Researcher: The target is a four helix bundle protein from Flavobacteriaceae, possibly just one domain of it.

Target sequence: MRNFRKLDIWNEARFLAKEVYLVSSKLPSSEQFGLISQINRCVISIPANIAEGSAKDSQKDFIRFLQISLGSAFELESHLILCIELNFFNENDLNLTIDKVQVLQKRISALIKYNQNSTLTL

Starting nanobody, numbered sequentially along the chain: EVQLQESGGGLVQAGGSLRLSCAASGSISSALMMGWYRQAPGKQREVVAVIFFDGDTHYVDSVKGRFTISRDNAKNTVYLQMNSLKPEDTAVYYCNVEDANPRGESEWGKGTLVTVSS

A model of the two together, with the target as the first chain:
């Protein structure tokens, strides 16, 4: 069992969630049950699944929850790109936020691969 | 605990090159990722380039094709080769190393100033 509060990916995910909530709050109210709801749901899911995976006894289960978290991070990127394509934001409004999401995806992927390699070397 | 020391900053004209170094006090061979970040006055710290334990890399779009990150595990050092420098690259550059099993809070170093004059 791991202390998720010490994981950099968990801390970066919760800071990202705060930033993304500010972004989604600028979407029109007609999206309250559309893009606003979907964006907020997936960005919350990223740190939640890292934390849940940290409670697992097995490394295999930890990896499984990290994979769920990674899936939510990809979903978030898709929604943010769609916000630009639908003209809710300009590319310059979101490019730094999207870069942070992409870095977080790579961080989660690296931790998954690291734990897979540790399993193989035992 | 690994301590980090950045070096290699300075004043350079636009179009020039610099190589930043980040020396670690201990082994970096088990690090999950290592990276370079920068902070311009009045702006948030942003990722510039990262290199992962498996050799994969990420660059922010504004530096792709111009900057190259690399690591030398034998010397416990991470490098950032910065080519075709632009005035907008002016910032304090920070190095960071992330452990897969962190034991304490990460501390940022003092950084190294890069100034690119037009």
């Amino acid at each position: 069992m791991r202390n998720f509060r010490k994981l950099d990916i968990w801390n970066e995910a919760r800071f990202l969630a705060k930033e993304v909530y500010l972004v989604s709050s600028k979407l029109p109210s007609s999206e309250q049950f559309g893009l606003i709801s979907q964006i907020n749901r997936c960005v919350i899911s990223i740190p939640a699944n890292i934390a849940e995976g940290s409670a697992k006894d097995s490394q295999k289960d930890f990896i499984r929850f990290l994979q769920i978290s990674l899936g939510s991070a990809f979903e978030l990127e898709s929604h943010l790109i769609l916000c630009i394509e639908l003209n809710f934001f300009n590319e310059n409004d979101l490019n730094l936020t999207i870069d942070k999401v992409q870095v977080l995806q790579k961080r989660i992927s690296a931790l998954i691969k690291y734990n897979q390699n540790s399993t193989l070397t035992l | 605990e690994v301590q980090l020391q950045e070096s290699g900053g300075g004043l350079v004209q636009a179009g020039g090159s610099l190589r930043l170094s980040c020396a670690a006090s201990g082994s970096i061979s088990s690090a999950l990722m290592m990276g370079w970040y920068r902070q311009a006055p009045g702006k948030q710290r942003e990722v510039v380039a990262v290199i992962f334990f498996d050799g994969d890399t990420h660059y922010v779009d504004s530096v792709k094709g111009r900057f190259t990150i690399s690591r030398d595990n034998a010397k416990n050092t991470v490098y950032l080769q910065m080519n075709s420098l632009k005035p907008e690259d002016t910032a304090v550059y920070y190095c960071n190393v992330e452990d897969a099993n962190p034991r304490g809070e990460s501390e940022w170093g003092k950084g190294t100033l890069v100034t690119v004059s037009s």

Every structure and binding outcome here is a computed prediction, with no measurement behind it.

What does E98D+N101P do in the first round?

Modeller: The modelled interaction gets weaker. In CDR3, the binder's Glu98 forms a salt bridge with target Arg107 while lying against the like-charged Asp8, and its Asn101 only grazes target Tyr114. The variant has no reliable placement. A shorter acid may miss the arginine, or proline may distort the loop. The starting design remains the parent sequence.

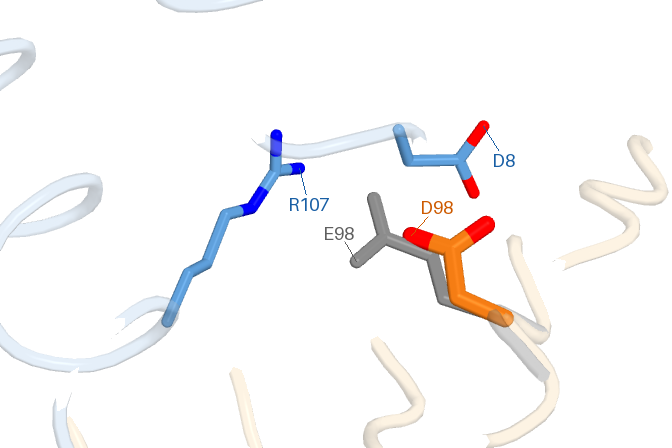
E98D near target Asp8 and Arg107, overlaid on the earlier pose, with the old side chain gray, the new one orange and target residues blue. Dashes in these pictures mark polar contacts in a single prediction; the text counts only contacts that most of the models share.

Researcher: What about H58F, in CDR2?

Modeller: Predicted affinity increases, and this becomes the parent sequence. The binder's His58 hydrogen-bonds to target Asp99 and rests on Val103 and Lys106. Phenylalanine gives up that bond but covers target Gln102, Val103 and Lys106. The binder's Val47 also reaches target Val103, while its Thr57 loses a backbone hydrogen bond to Lys106. A nonpolar ring probably suits the valine and the hydrocarbon portions of its neighbours.

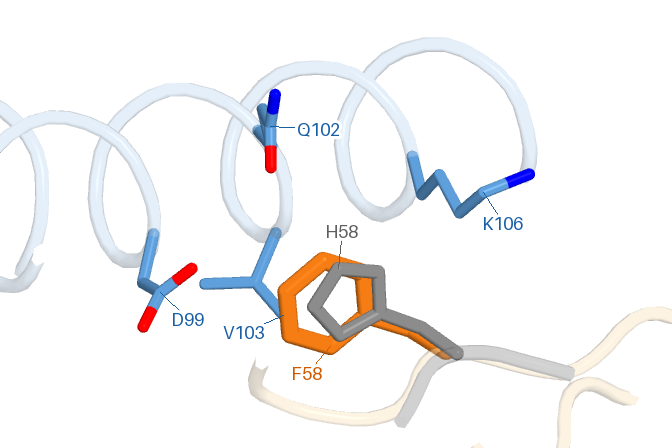
H58F with target Asp99, Gln102, Val103 and Lys106.

Researcher: How does G104R fare?

Modeller: It is inferior by the score. The binder's Gly104, in CDR3, just brushes target Lys6, and arginine finds no lasting partner. Binder Val47 loses target Val103, and binder Pro102 loses Lys6. The loop may need glycine's flexibility, or a positive charge may be unwelcome near the lysine.

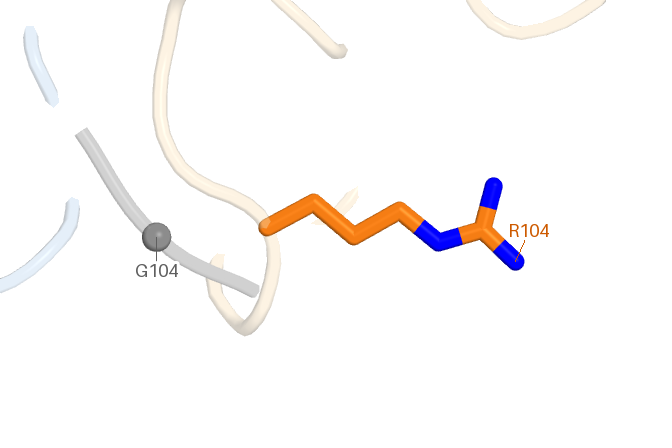
G104R, with no target residue near enough to be drawn.

Researcher: And F58L?

Modeller: Predicted affinity decreases sharply. The binder's Phe58 spans target Gln102, Val103 and Lys106, whereas with leucine the complex cannot be placed with confidence. Since this is a single substitution, it suggests that hydrophobicity alone is insufficient and that the flat ring matters.

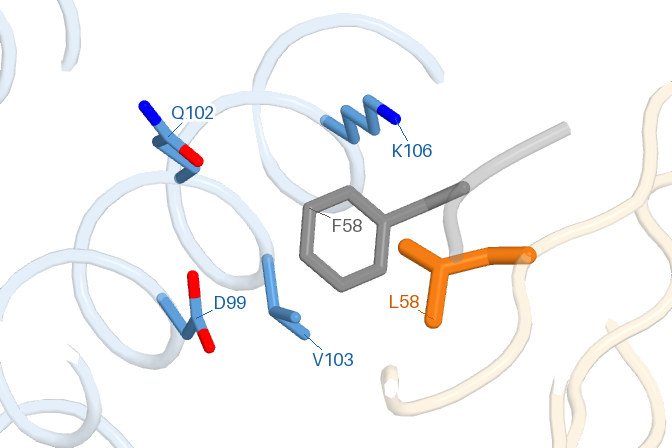
F58L beside target Asp99, Gln102, Val103 and Lys106.

Researcher: What happens with D54N?

Modeller: The modelled interaction weakens. The binder's Asp54, in CDR2, has a salt bridge with target Lys113, which asparagine hardly reaches. The nearby bridge from binder Asp56 to target Lys106 goes too. Asparagine is about the same size but neutral, so the charge is probably what counts.

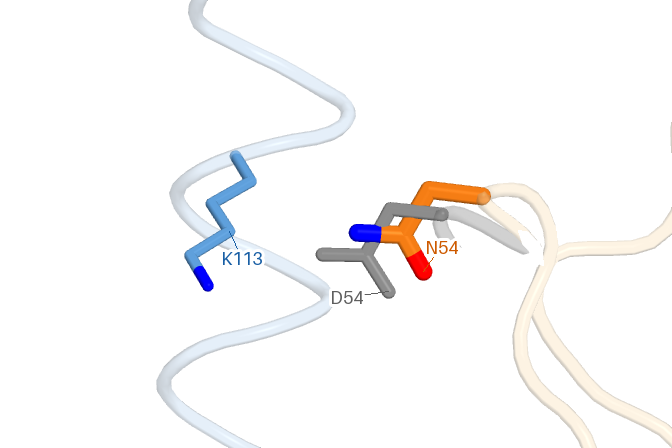
D54N and target Lys113.

Researcher: Take A100D+R103Y, both in CDR3.

Modeller: That pair is inferior by the score. Binder position 100 lies against target Tyr114 as either alanine or aspartate. The binder's Arg103 skims target Lys6, while tyrosine settles on Arg2, and binder Pro102 loses Lys6. The aspartate gains no polar partner to repay shedding its water, which could be the cost, but neither substitution is isolated.

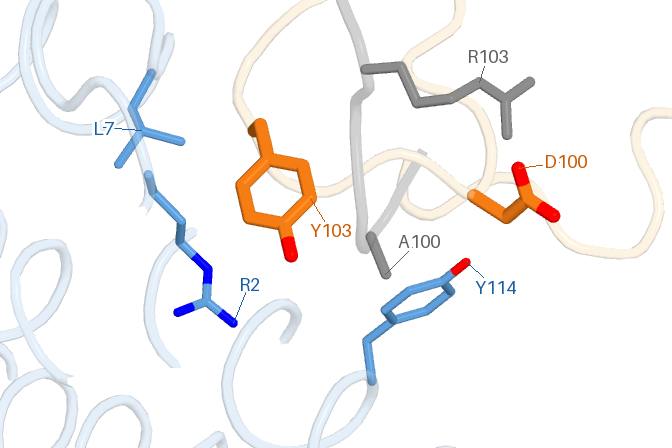
A100D+R103Y with target Arg2, Leu7 and Tyr114, the old binder overlaid on the new pose.

Researcher: What comes of F58Y+S106E?

Modeller: Predicted affinity decreases. At binder position 58, tyrosine keeps phenylalanine's contacts with target Val103 and Lys106 but loses Gln102. In CDR3, the binder's Ser106 hydrogen-bonds to target Asp8, and glutamate replaces that bond with two negative charges close together. Repulsion is a plausible cause, though the tyrosine may contribute.

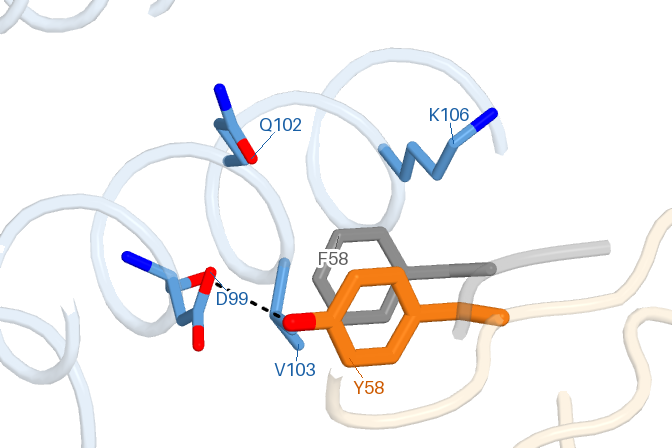
F58Y against target Asp99, Gln102, Val103 and Lys106.

Researcher: How about F52I+P102D?

Modeller: The modelled interaction gets much weaker, and no dependable pose emerges. In the parent sequence, the binder's Phe52 in CDR2 lies across target Lys106, Arg107 and Ala110, and its Pro102 rests on Lys6 and Leu7. Branched isoleucine may fit the helix poorly, or aspartate may spoil proline's nonpolar contact.

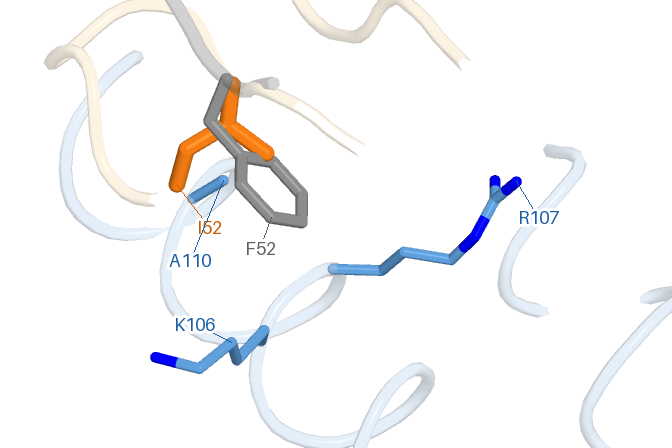
F52I overlaid on the earlier pose, with target Lys106, Arg107 and Ala110.

Researcher: And the round with D56S+A100D?

Modeller: By the score it is far inferior. The binder's Asp56 pairs with target Lys106, and its Ala100 touches Tyr114. The variant's placement is too uncertain to read new contacts. Serine cannot form a salt bridge, which may matter, but Asp100 could share the blame.

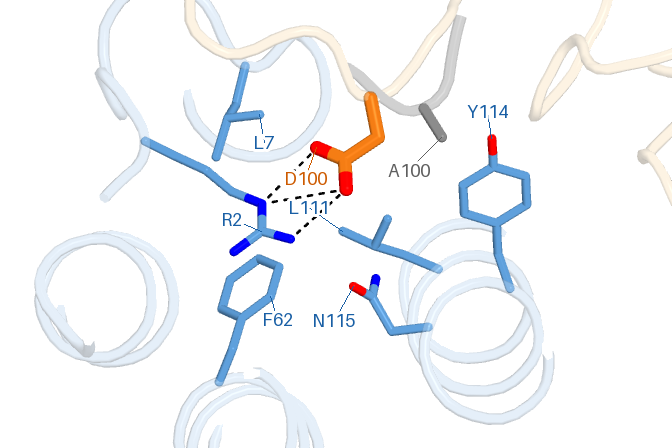
A100D with target residues including Leu7, Leu111 and Tyr114.

Researcher: What does F52L+F58Y give?

Modeller: A decrease in predicted affinity. The binder's Leu52 keeps target Ala110 but lacks phenylalanine's hold on Lys106 and Arg107, and binder Asp56 loses its bridge to Lys106. The binder's Tyr58 retains the ring's contacts and adds a hydrogen bond to target Gln102, while its Arg103 gains a backbone bond to Lys6. Thinner packing at position 52 may outweigh those gains.

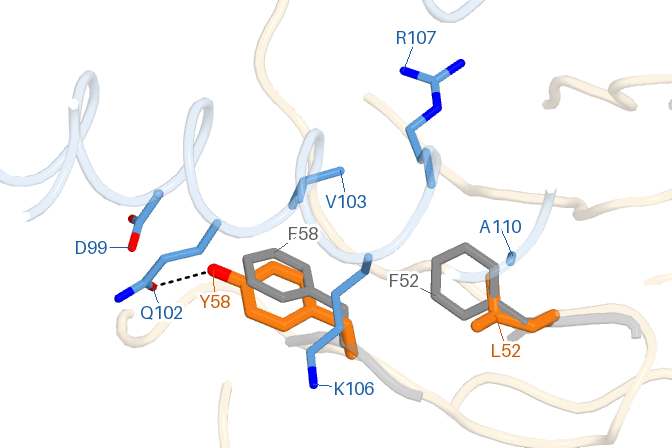
F52L+F58Y with target Gln102, Val103, Lys106, Arg107 and Ala110.

Researcher: What is the effect of F53R+F58W?

Modeller: The modelled interaction becomes far weaker, with no trustworthy pose. The binder's Phe53, in CDR2, sits on target Ala110, Lys113 and Tyr114, so arginine would bring a positive charge beside a lysine. Tryptophan may also be too bulky for Phe58's place over target Val103. Either could be responsible.

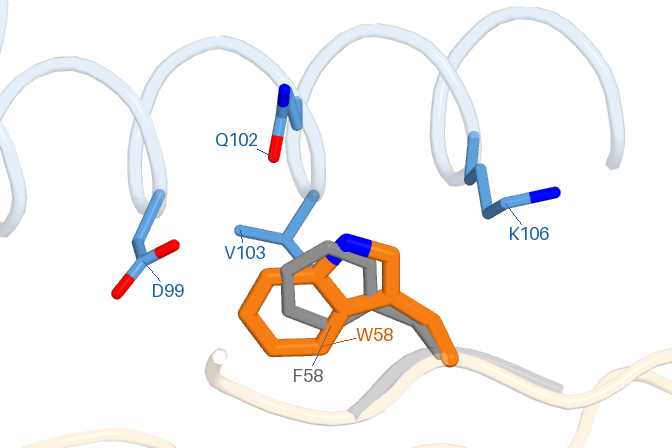
F58W overlaid on the earlier pose, with target Asp99, Gln102, Val103 and Lys106.

Researcher: And F53N+P102G?

Modeller: Predicted affinity drops steeply, and the binder has no convincing placement. Asparagine removes the ring resting on target Ala110, Lys113 and Tyr114. Glycine removes the proline that touches target Lys6 and Leu7, and probably loosens CDR3. Both replacements of binder Phe53 come with another substitution, so its importance remains an inference.

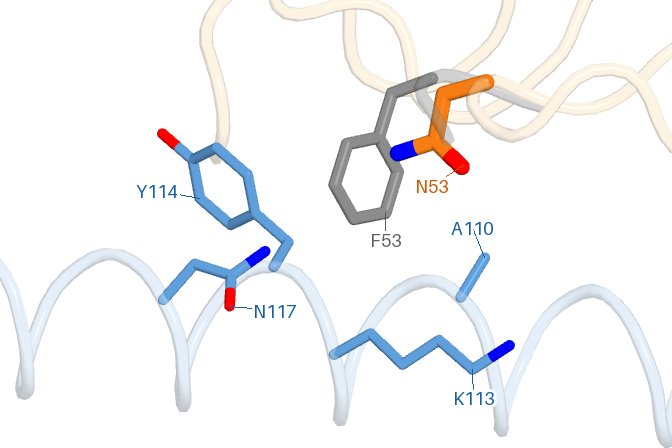
F53N near target Ala110, Lys113, Tyr114 and Asn117.

Researcher: How does E98S+R103Y compare?

Modeller: It is superior by the score and becomes the parent sequence. The binder's Ser98 gives up glutamate's bridge to target Arg107 but hydrogen-bonds to Asp8, which glutamate likely repelled. Its Tyr103 lies on target Arg2 and Leu7, where arginine merely brushed Lys6.

The pose shifts. Binder Ser106 gains a backbone bond to target Asp8, and binder Asp61 leaves the like-charged Asp99, while binder Leu32 and Pro102 lose target Tyr114 and Lys6 respectively. R103Y also appeared in an inferior pair, so relief of repulsion may be important, though E98S is never seen alone.

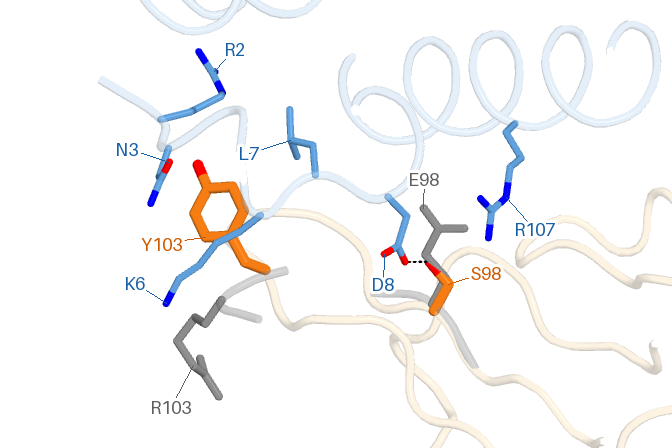
E98S+R103Y with target Arg2, Leu7, Asp8 and Arg107, the old binder overlaid on the new pose.

Researcher: What follows from S98N+S106Y?

Modeller: A much weaker modelled interaction. Both binder serines hydrogen-bond to target Asp8, Ser106 through its backbone as well as its side chain. With the larger residues, no pose is credible. Space around that aspartate may be tight, although either substitution could cause the loss.

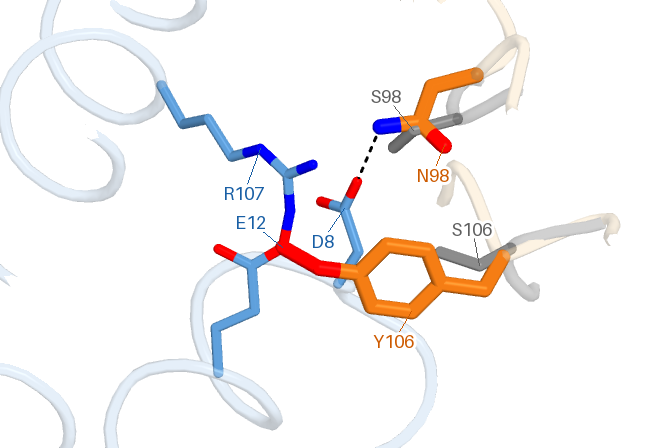
S98N+S106Y near target Asp8, Glu12 and Arg107.

Researcher: And F52L+Y103W?

Modeller: Predicted affinity decreases. The binder's Leu52 touches only target Lys106, giving up phenylalanine's contacts with Arg107 and Ala110. Its Trp103 keeps tyrosine's contacts with target Arg2 and Leu7 and adds Met1, and its Val60 reaches Asp99. Leucine again covers less of the helix, making it the likelier cause.

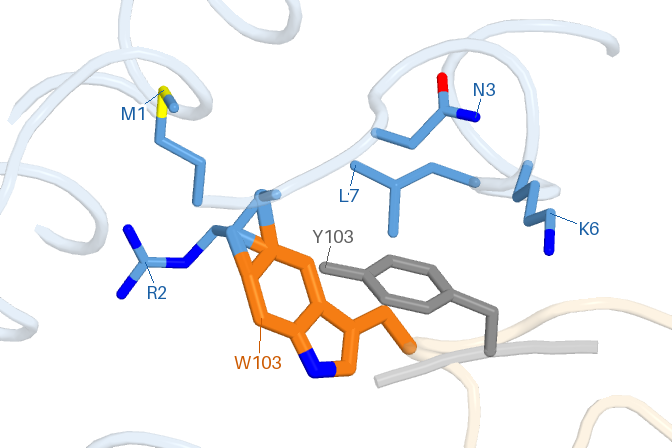
Y103W with target Met1, Arg2, Asn3, Lys6 and Leu7.

Researcher: What about F52M+A100D?

Modeller: The modelled interaction gets stronger, making this the parent sequence. The binder's Met52 covers target Lys106, Arg107 and Ala110, as phenylalanine did. Where alanine touched target Tyr114, the binder's Asp100 nestles against Leu7, Asp8, Ile9 and Leu111 and hydrogen-bonds to the backbone of Asp8 and Ile9, despite Asp8's like charge.

Binder Ser30 and Leu32 gain target Tyr114, and binder Asp56 adds packing on Lys106. Leu32 loses target Ala110, and binder Ser106 loses its backbone bond to Asp8. Backbone amides at the start of a helix suit aspartate well. Both earlier A100D variants still had Glu98, so its removal or the shifted pose may open this site, but Met52 could also contribute.

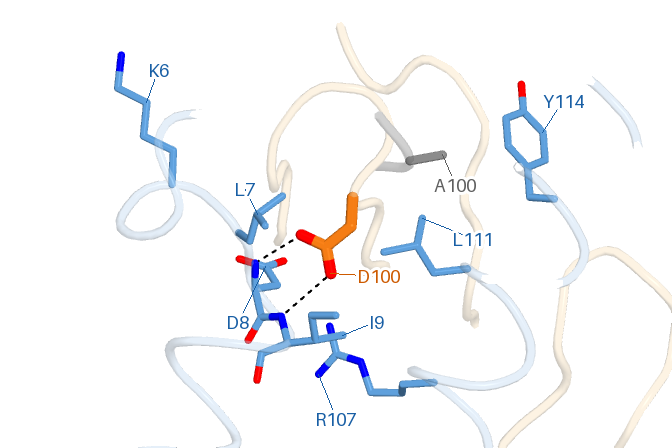
A100D with target Leu7, Asp8, Ile9, Leu111 and Tyr114.

Researcher: How does D54E+S98H turn out?

Modeller: It is far inferior by the score. The binder's Glu54 preserves aspartate's bridge to target Lys113. Its His98 only leans on target Arg107, whereas serine hydrogen-bonds to both Asp8 and Arg107.

The pose moves, separating binder Ser30, Met52 and Phe53 from target Tyr114, Arg107 and Ala110 respectively. Binder Met33 gains target Lys106 and binder Asp100 gains Tyr114, but binder Asp61 approaches the like-charged Glu91. Histidine's bulk is a likely cause, though the longer acid may play a part.

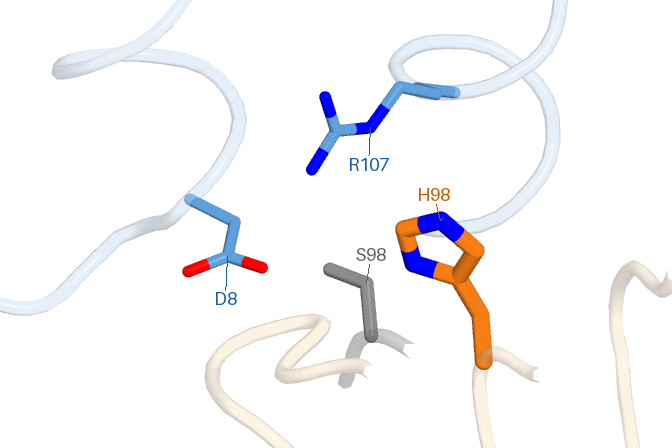
S98H with target Asp8 and Arg107.

Researcher: Which design is best overall?

Modeller: The one carrying F52M+H58F+E98S+A100D+R103Y. Its predicted affinity is far higher than the starting design's, and its interface is modelled with confidence.

Final sequence: EVQLQESGGGLVQAGGSLRLSCAASGSISSALMMGWYRQAPGKQREVVAVIMFDGDTFYVDSVKGRFTISRDNAKNTVYLQMNSLKPEDTAVYYCNVSDDNPYGESEWGKGTLVTVSS

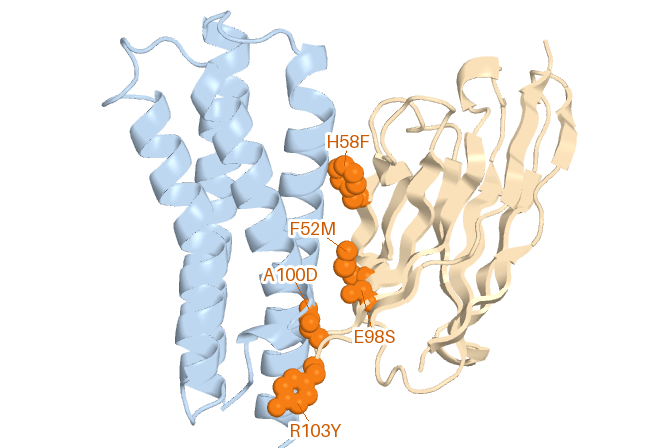
The whole final complex, target pale blue and binder pale orange, with side chains that differ from the start as orange spheres.

Researcher: What does this target want from a binder?

Modeller: Along the target helix from Asp99 to Tyr114, the predictions favor broad nonpolar packing flanked by acids. That means binder Phe58 over target Val103, methionine or phenylalanine at binder position 52 across Lys106, Arg107 and Ala110, and probably Phe53 against Tyr114. Binder Asp54 and Asp56 pair with target Lys113 and Lys106.

Around target Asp8, they favor small hydrogen-bonding serines at binder positions 98 and 106. Binder Asp100 suits the pose in which it reaches the target backbone, with Tyr103 near target Arg2 and Gly104 bonding backbone to backbone with Lys6.

The clearest things to avoid in the binder are leucine at 58, neutralizing Asp54 and arginine at 104. Paired substitutions also argue, less firmly, against leucine or isoleucine at 52, losing the ring at 53, and acids or bulky residues at 98 and 106.